# Editing an antibody Fv against an LprI-like domain

The target is the lysozyme inhibitor LprI-like N-terminal domain-containing protein from Gammaproteobacteria.

Target sequence: MLPAVLSAGEDRCKDPITTPDINYCAYQEVLAAEEVMDRYLAASRERFAEEPEVVAAIDTAQESWLEYRDKHCGSVYTLWSGGSVRGLMANQCRLDSTEHRTYELWQAFLTFMDSTPPVLPEPKRDSE

Starting Fv, numbered sequentially along each chain: VH: EVQLVESGGVLVKPGGSLKLSCAASGFSFTSYKLSWVRQTPEKRLEWVATITAVTGKTYYTDDVKGRFTVSRDNARNNLFLQMSHLRSEDTGIYYCSRGGIQGALEFWGRGTTLTVSS VL: DIQMTQSPTSLSVSVGETVTITCRISENIDNELAWYQQKEGKSPQLLVYAADFLMDGVPSRFSGSGSGTQYSLKINSLQSEDFGNYYCQHNYKDIITFGGGTKVEIK

Backbone model:
């Protein structure tokens, strides 16, 4: 979905071999996952727009989760320090964490206790 | 395709007020902290302010507390810096920057120039 | 208030030389230290974050290292496109501080 993935000129992500290309492509997947998360966050806020305390709580949790993701995936980078795959591992961490967060938002705020269809479809749970 | 475009820098007399804007595109605006950084005529970089991604909590360098207000409009992907009581020491190029990667500023705009002079 | 001392203030070097720029910080911080390159007339560009993570598109002749109170940026076999200003930067609890800068000129 990102322009770099759709580019016909370079296509760095078709079969990335070099460390820079592998890291770039993992980063592009993170950007795409963040766009999806942004949709689910916006829908969550919209559904509860008449309840400002709920919206404030959603926002506070989201801010805390962004900080958690940065620190947690920073620790994964630190674990792999000295290895050529450390950038990939950190970006995979960010991707997995972001896809899971989208699922958490969906489950908590965009579903119903009865058989009513969810506000948005169940998101993809695994990065692959 | 990440873009940050600053605007609003002009010549202002000391004591004056000015609002800078930064238009952002190409990324999930609500996933990132945003910062203002200025560069003095002596080429020193000075952090000015940061605003958090979702809750809008703000942080300022001591020099500007009480005079500058950073704000963001997440619906329109804009960052703002409202400045008042401008001093000659506020002269510089003001950059909008996207943070949120272990404290680093990953993308920078091209800057807008503020001159505060008698 | 965290103080940063970046050295040297300037370097005059030949293509092919190896240079090291250092940044000392008054307090031990978690490795949230970054390096920026700024070429004349351009905005700064992030080279390194987390002390040693090289950004996409940055040549492998650049490397960052260090921890605690002392950090370095090394340029192996400097090229003509590497001249410009270099800045270190740290982040602590959403307070950002920059080093004073290092001007790298081609001899």
């Amino acid at each position: 979905m990102l322009p770099a993935v759709l580019s016909a000129g370079e296509d760095r992500c078709k079969d990335p071999i070099t460390t820079p290309d592998i890291n770039y492509c993992a980063y592009q997947e993170v950007l795409a996952a963040e766009e999806v998360m942004d949709r689910y966050l916006a829908a969550s806020r919209e559904r509860f727009a008449e309840e400002p305390e709920v919206v404030a709580a959603i926002d506070t949790a989201q801010e805390s989760w962004l900080e958690y993701r940065d620190k947690h995936c920073g620790s994964v980078y630190t674990l792999w320090s000295g290895g050529s795959v450390r950038g990939l591992m950190a970006n995979q961490c960010r991707l997995d964490s972001t896809e899971h967060r989208t699922y958490e938002l969906w489950q908590a705020f965009l579903t119903f206790m009865d058989s009513t269809p969810p506000v948005l479809p169940e998101p993809k749970r695994d990065s692959e | 395709e990440v873009q940050l475009v600053e605007s609003g820098g002009v010549l202002v007399k000391p004591g004056g007020s000015l609002k800078l804007s930064c238009a952002a595109s190409g990324f999930s605006f609500t996933s990132y902290k945003l910062s203002w950084v200025r560069q003095t005529p002596e080429k020193r970089l000075e952090w000015v302010a940061t605003i958090t991604a979702v809750t809008g909590k703000t942080y300022y360098t001591d020099d500007v507390k009480g005079r500058f207000t950073v704000s963001r409009d997440n619906a329109r992907n804009n960052l703002f810096l409202q400045m008042s009581h401008l001093r000659s020491e506020d002269t510089g190029i003001y950059y909008c920057s996207r943070g949120g990667i272990q404290g680093a500023l990953e993308f920078w705009g091209r800057g807008t120039t503020l001159t505060v002079s008698s | 208030d965290i103080q940063m001392t970046q050295s040297p203030t300037s370097l005059s070097v030949s293509v092919g030389e190896t240079v090291t720029i250092t940044c000392r910080i008054s307090e031990n911080i978690d490795n949230e230290l970054a390096w920026y390159q700024q070429k004349e007339g351009k905005s700064p560009q992030l080279l390194v974050y987390a002390a040693d993570f090289l950004m996409d598109g940055v040549p492998s002749r650049f490397s960052g290292s260090g921890s605690g109170t002392q950090y370095s940026l090394k340029i192996n076999s400097l090229q003509s496109e590497d001249f410009g200003n270099y800045y270190c930067q740290h982040n602590y609890k959403d307070i950002i501080t920059f080093g004073g800068g290092t001007k790298v000129e081609i001899k």

All structures and binding effects here come from computation rather than measurement.

## Round 1: heavy G100P + light F53H

Heavy G100, in CDR-H3, grazes target D70. Light F53, in CDR-L2, packs against target Y77 and G87 and makes a backbone hydrogen bond to Y77. Together, the edits are predicted to decrease affinity, so the starting design remains the parent.

The proline finds no steady contact. The histidine keeps the Y77 packing and bonds to target T78, but loses G87 and the backbone bond. A stiffer loop or a smaller, more polar ring could be responsible.

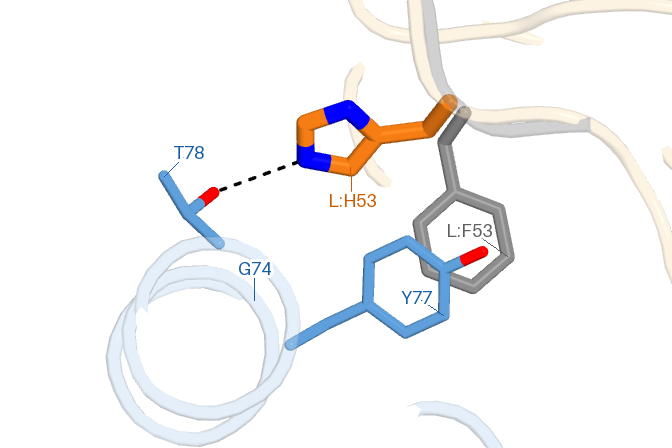
Light F53H near target G74, Y77 and T78, with the old binder laid onto the new pose, the old side chain gray, the new one orange and target residues blue. Dashes in these pictures mark polar contacts in a single prediction; only those that persist from model to model count as bonds in the text.

## Round 2: light D52E

Light D52 hydrogen-bonds to target Y77 and forms a salt bridge with target R86. By the model's reckoning, D52E binds about as well as the parent, which stays.

The longer acid holds neither partner, and the pose shifts. Heavy Y32 leaves target E34 and heavy R98 loses target Y27, while heavy G26 picks up Y27 and heavy I101 engages target D70 and Y77. These gains may offset the losses.

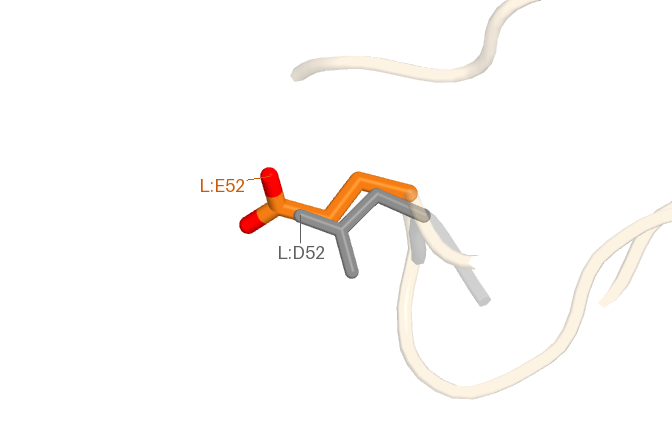
Light D52E, with the old binder laid onto the new pose and no target residue close enough to draw.

## Round 3: heavy V54F + light F53I

Heavy V54, in CDR-H2, rests on target D59 and Q62, its backbone bonded to target E63. Light F53 covers target Y77 and G87. Under these edits, the interface is expected to weaken, and both are dropped.

Heavy F54 spreads further, onto target L41, E63 and L66. Light I53 keeps only the Y77 packing, though the neighboring light L54 takes over the backbone bond. Losing the flat ring may outweigh the added packing, but the two effects cannot be separated.

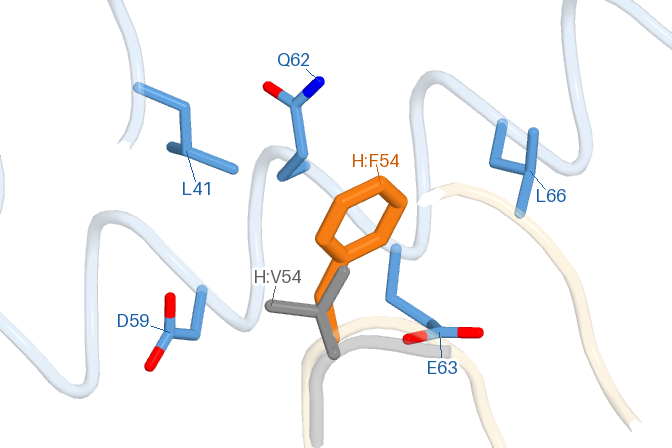
Heavy V54F among target L41, D59, Q62, E63 and L66.

## Round 4: light F53W

This time light F53, lying on target Y77 and G87, changes alone. The edit increases predicted affinity, and the variant becomes the parent.

Tryptophan gives up the backbone bond but keeps both packing partners and extends to target A90. Glycine and alanine leave a shallow stretch of helix surface exposed, which a broad indole probably covers better than a phenyl ring. Heavy Q102 also gains hydrogen bonds to target D70, and these may contribute.

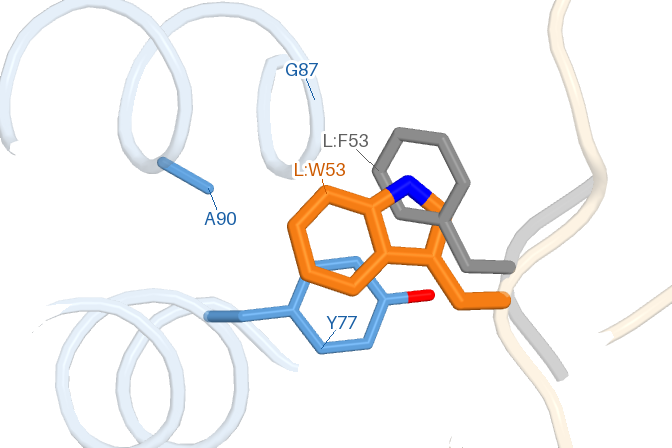
Light F53W against target Y77, G87 and A90.

## Round 5: light E32D

Light E32, in CDR-L1, forms a salt bridge with target K71 but sits close to the like charge of target D70. The model rates E32D a weaker binder than the parent, so the glutamate stays.

Aspartate keeps the bridge and escapes the repulsion, and heavy S28 gains a bond to target D38. However, heavy Q102 loses its newly acquired bonds to D70, so the cost may lie away from the edited residue.

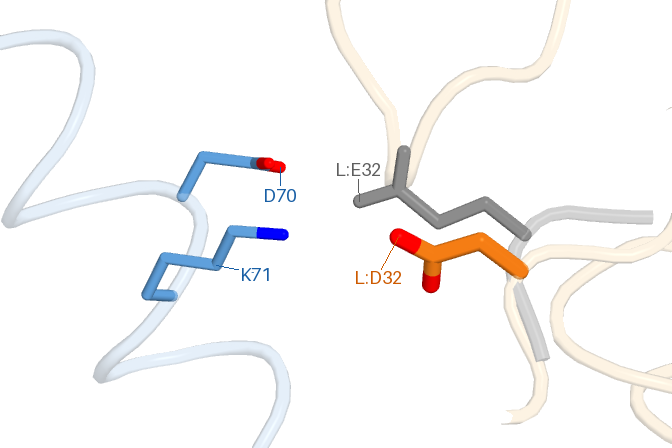
Light E32D beside target D70 and K71.

## Round 6: heavy R98K + heavy I101Y

Both positions are in CDR-H3. Heavy R98 hydrogen-bonds to target Y27 in the starting model, and heavy I101 only brushes target D70 and R94. With this pair, the interface is predicted to strengthen, and both edits join light W53 in the new parent.

The lysine hardly reaches Y27, but the tyrosine packs on both Y27 and R94. Hydrogen bonds form from heavy E106 to Y27, light Y49 to R94 and heavy S28 to target D38, while heavy Q102 loses the D70 bonds gained in round 4. An aromatic ring suits the flat faces of tyrosine and arginine, although the gain belongs to the pair.

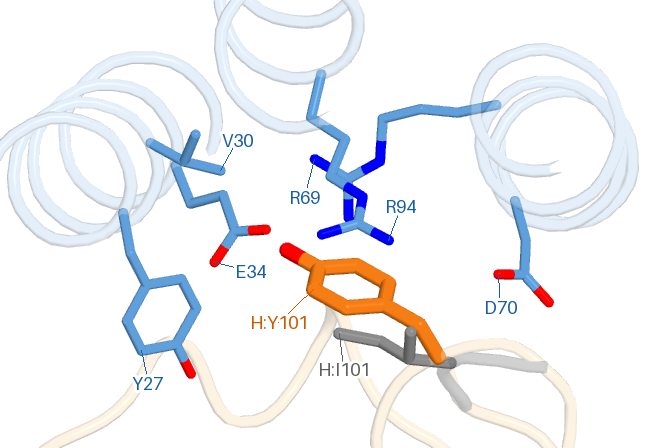
Heavy I101Y among target Y27, V30, E34, R69, D70 and R94.

## Round 7: heavy S28E

Heavy S28, in CDR-H1, hydrogen-bonds to target D38. The change to glutamate sharply decreases predicted affinity and is discarded.

The new side chain lies against D38, replacing a hydrogen bond with two neighboring carboxylates. The lost bond and the repulsion probably both count.

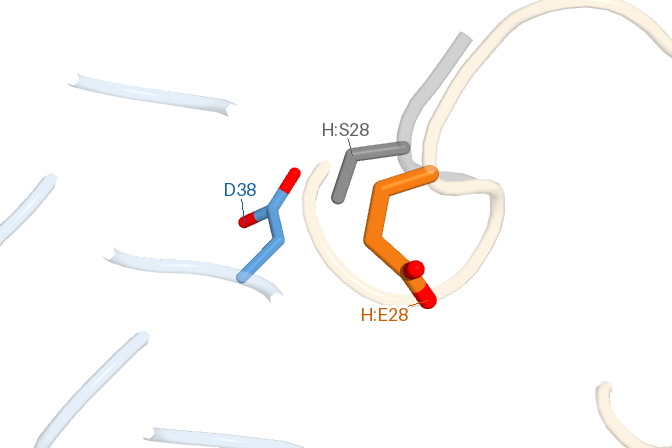
Heavy S28E next to target D38, with the old binder laid onto the new pose.

## Round 8: heavy Y32P + heavy G56P

Heavy Y32 both packs on and hydrogen-bonds to target E34, while heavy G56 skims target E63. The double proline is modelled as a weaker binder, leaving the parent unchanged.

Neither proline holds the target, and heavy A53 loses its backbone bond to E63. Extra light-chain packing on target Y77 and N91 does not make up for this. Proline restricts the backbone and has no amide hydrogen, so either loop may be distorted.

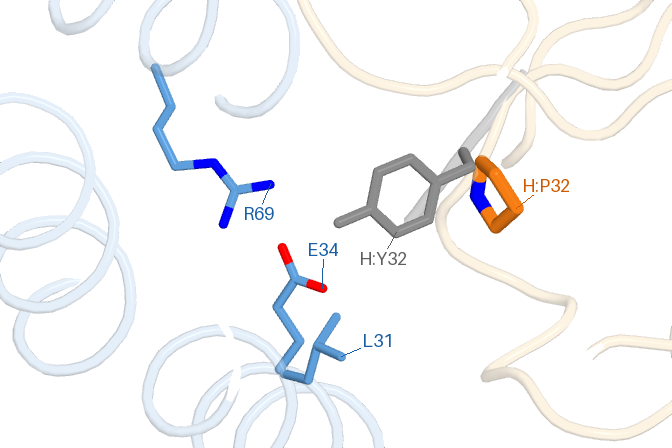
Heavy Y32P near target L31, E34 and R69.

## Round 9: light W53R

In the current parent, light W53 covers target Y77, G87, A90 and R94. Under W53R, the interface is expected to become much weaker, so tryptophan stays.

Arginine retains only the Y77 packing and brings its charge close to target R86 and R94. Heavy-chain bonds to target D38, E63 and E67 also disappear. Lost coverage plus repulsion plausibly unsettles the whole Fv.

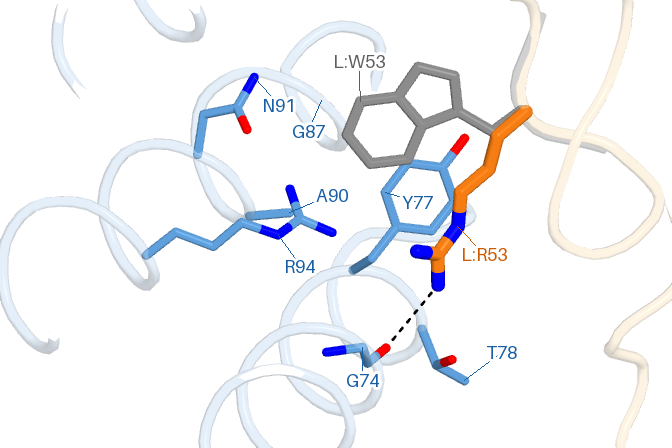
Light W53R among target G74, Y77, T78, G87, A90, N91 and R94.

## Round 10: heavy V54R + light W53T

Heavy V54 packs on target D59, Q62 and E63, and light W53 spans the patch from target Y77 to R94. These edits greatly decrease predicted affinity, and neither is kept.

The arginine forms a salt bridge with D59 but also approaches target R45, and heavy T55 slips off D59. The threonine bonds to and packs on Y77 alone. Uncovering the rest of that patch would fit round 9, though the arginine may share the blame.

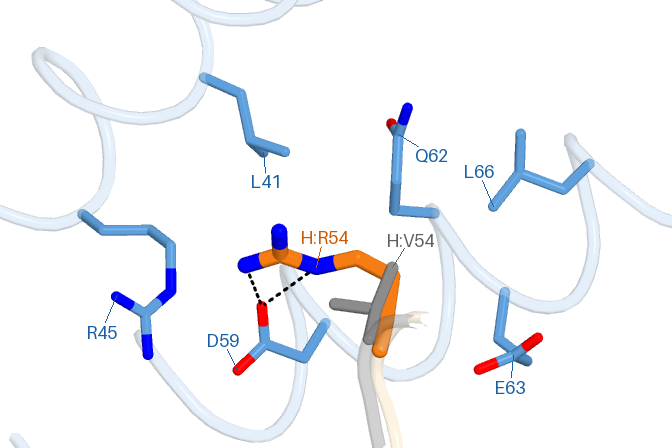
Heavy V54R among target L41, R45, D59, Q62, E63 and L66.

## Round 11: light E32D

This edit returns on a parent that now carries heavy K98 and Y101, with light E32 still bridging to target K71 near D70. By the model's reckoning, the variant is about as good a binder as the parent, which is retained.

Aspartate now only grazes K71, so attraction and repulsion fade together, while light A50 and W53 add packing on target Y77 and N91. The heavy Q102 bonds lost in round 5 are already absent from this parent, which may explain the different result.

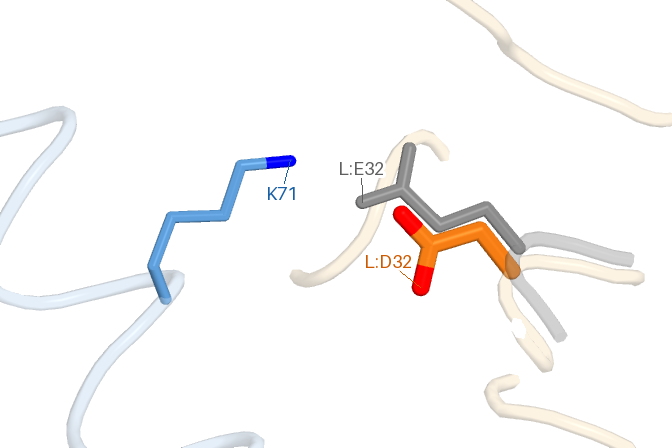
Light E32D near target K71.

## Round 12: heavy S31R + light D56R

Heavy S31 sits loosely by target E34, M37, D38 and L66. Light D56 forms a salt bridge with target R12 and packs on target Y24. With both arginines, the interface is predicted to weaken, and the parent stands.

Heavy R31 bridges to E34 and D38, but heavy T30 and Y32 lose their hold on those same acids. Light R56 keeps Y24 yet faces R12 with a like charge. One edit seems to trade contacts while the other turns attraction into repulsion.

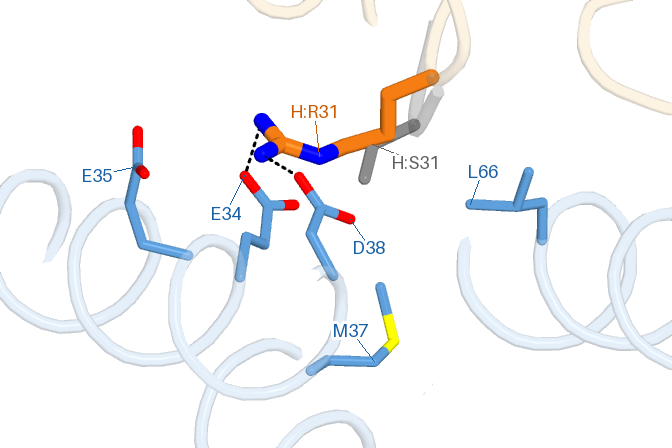
Heavy S31R among target E34, E35, M37, D38 and L66.

## Round 13: heavy Y101F

Heavy Y101 packs on target Y27 and R94. Removing its hydroxyl leaves predicted affinity about the same, and the parent keeps tyrosine.

Phenylalanine stays on R94 but exchanges Y27 for target C73 and G74. Light Y49 and W53 lose R94, while heavy Q102 regains its bonds to target D70. The hydroxyl appears dispensable, with either ring finding a workable arrangement.

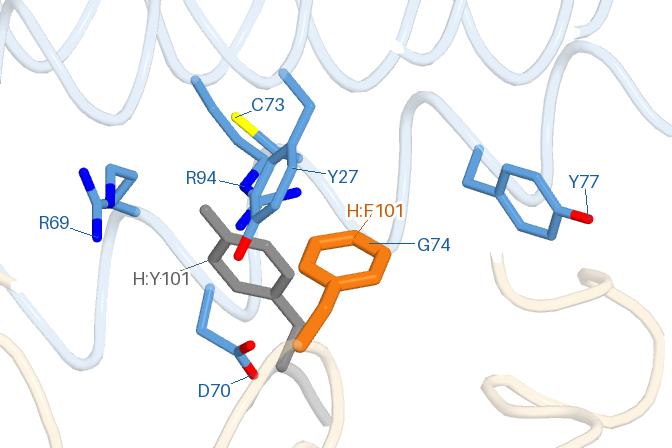
Heavy Y101F among target Y27, R69, D70, C73, G74, Y77 and R94.

## Round 14: heavy A53V + light A50V

Heavy A53 makes a backbone hydrogen bond to target E63, and light A50 lies at the edge of target Y77. The model rates this variant a far weaker binder than the parent, and it is set aside.

Light V50 packs on Y77, but heavy V53 loses the E63 bond and heavy T55 leaves target D59. Branched side chains may crowd one or both sites.

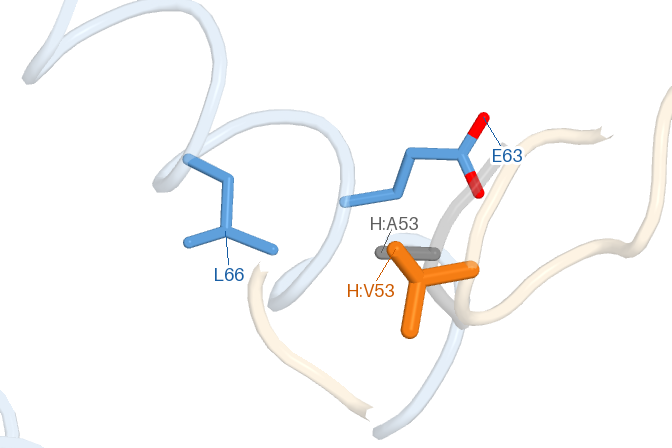
Heavy A53V near target E63 and L66.

## Round 15: heavy A53V

Here heavy A53, with its backbone bond to target E63, changes by itself. The interface is expected to become weaker, so alanine stays.

Valine makes no steady contact, suggesting that its bulk keeps the backbone away from E63. The predicted loss is smaller than in round 14, so light A50V probably added to the damage there.

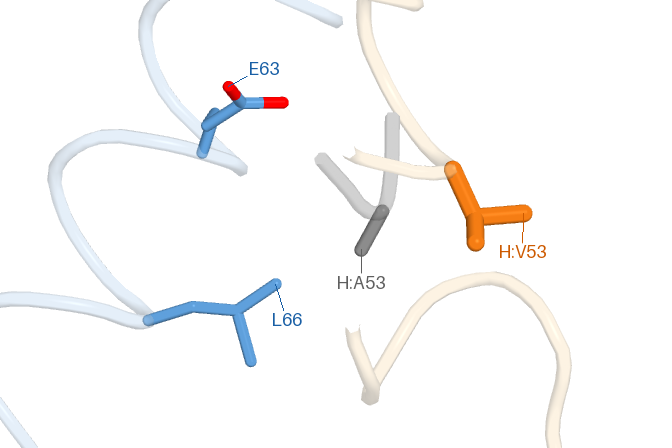
Heavy A53V, made alone, near target E63 and L66.

## Round 16: heavy A53L + heavy Y101S

Heavy A53 bonds to target E63 through its backbone, and heavy Y101 lies against target Y27 and R94. The pair steeply decreases predicted affinity and is not carried forward.

Leucine packs on E63 and target L66 but, like valine, forfeits the backbone bond. Serine hydrogen-bonds to R94 without replacing the ring's packing. Heavy K33 also loses its salt bridge with target E67, and light Y49 its bond to R94. Either edit could account for much of the drop.

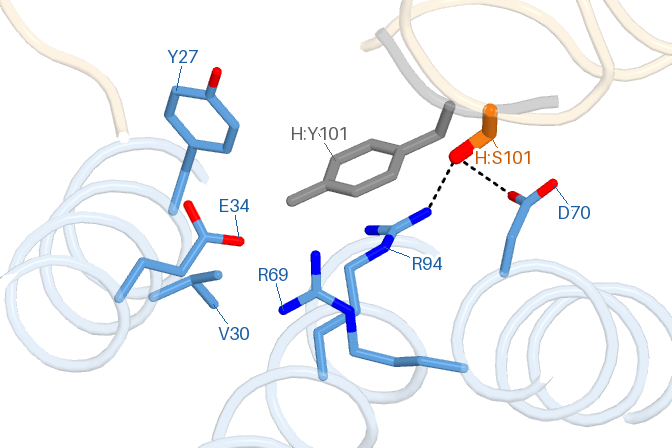
Heavy Y101S among target Y27, V30, E34, R69, D70 and R94.

## Round 17: heavy S28K

Heavy S28 offers its hydroxyl to target D38. By the model's reckoning, S28K is a weaker binder than the parent, and serine remains.

Despite its complementary charge, lysine packs on D38 without forming a salt bridge. Heavy T30 loses its bond to D38, heavy Y32 its packing on target E34, and heavy A53 its bond to target E63. With glutamate also disfavored, this site seems to prefer a short hydrogen-bonding side chain to a long one of either charge.

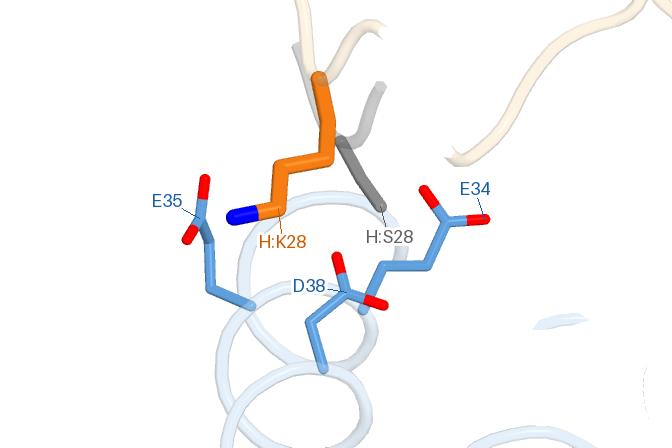
Heavy S28K near target E34, E35 and D38.

## The final design

The best design is the parent from round 6, carrying light F53W and heavy R98K + I101Y. It is predicted to bind far better than the start, with a confidently modelled interface.

Final sequence: VH: EVQLVESGGVLVKPGGSLKLSCAASGFSFTSYKLSWVRQTPEKRLEWVATITAVTGKTYYTDDVKGRFTVSRDNARNNLFLQMSHLRSEDTGIYYCSKGGYQGALEFWGRGTTLTVSS VL: DIQMTQSPTSLSVSVGETVTITCRISENIDNELAWYQQKEGKSPQLLVYAADWLMDGVPSRFSGSGSGTQYSLKINSLQSEDFGNYYCQHNYKDIITFGGGTKVEIK

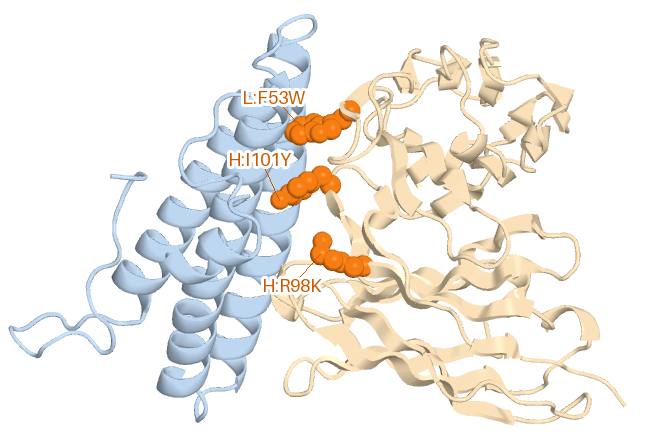
The whole final complex, with the target pale blue, the binder pale orange and the side chains that differ from the start as orange spheres.

## What this target wants

The predictions favor broad aromatic rings at two positions. Tryptophan at light 53 covers target Y77, G87, A90 and R94, and is the only edit predicted to help on its own. At heavy 101, tyrosine or phenylalanine packs against R94, in designs that also have lysine at heavy 98.

Along the target's acidic surface, the models prefer compact residues and well-placed hydrogen bonds. Heavy S28 and T30 hold D38, and heavy A53, V54 and T55 present their backbone to E63. Heavy Y32 adds a ring and a hydroxyl at target E34. The favored design also keeps salt bridges from heavy K33 to target E67 and light D56 to target R12. Those from light E32 and D52 look more negotiable, since each can be lost at little predicted cost when other contacts form.

The predictions argue against long charged side chains at heavy 28, extra bulk at heavy 53, and arginine at light 53. Prolines in the heavy loops, smaller residues at light 53 and charge reversal at light 56 also accompany predicted losses, though only in combined edits. Here a new contact is worth having mainly when the neighboring ones survive.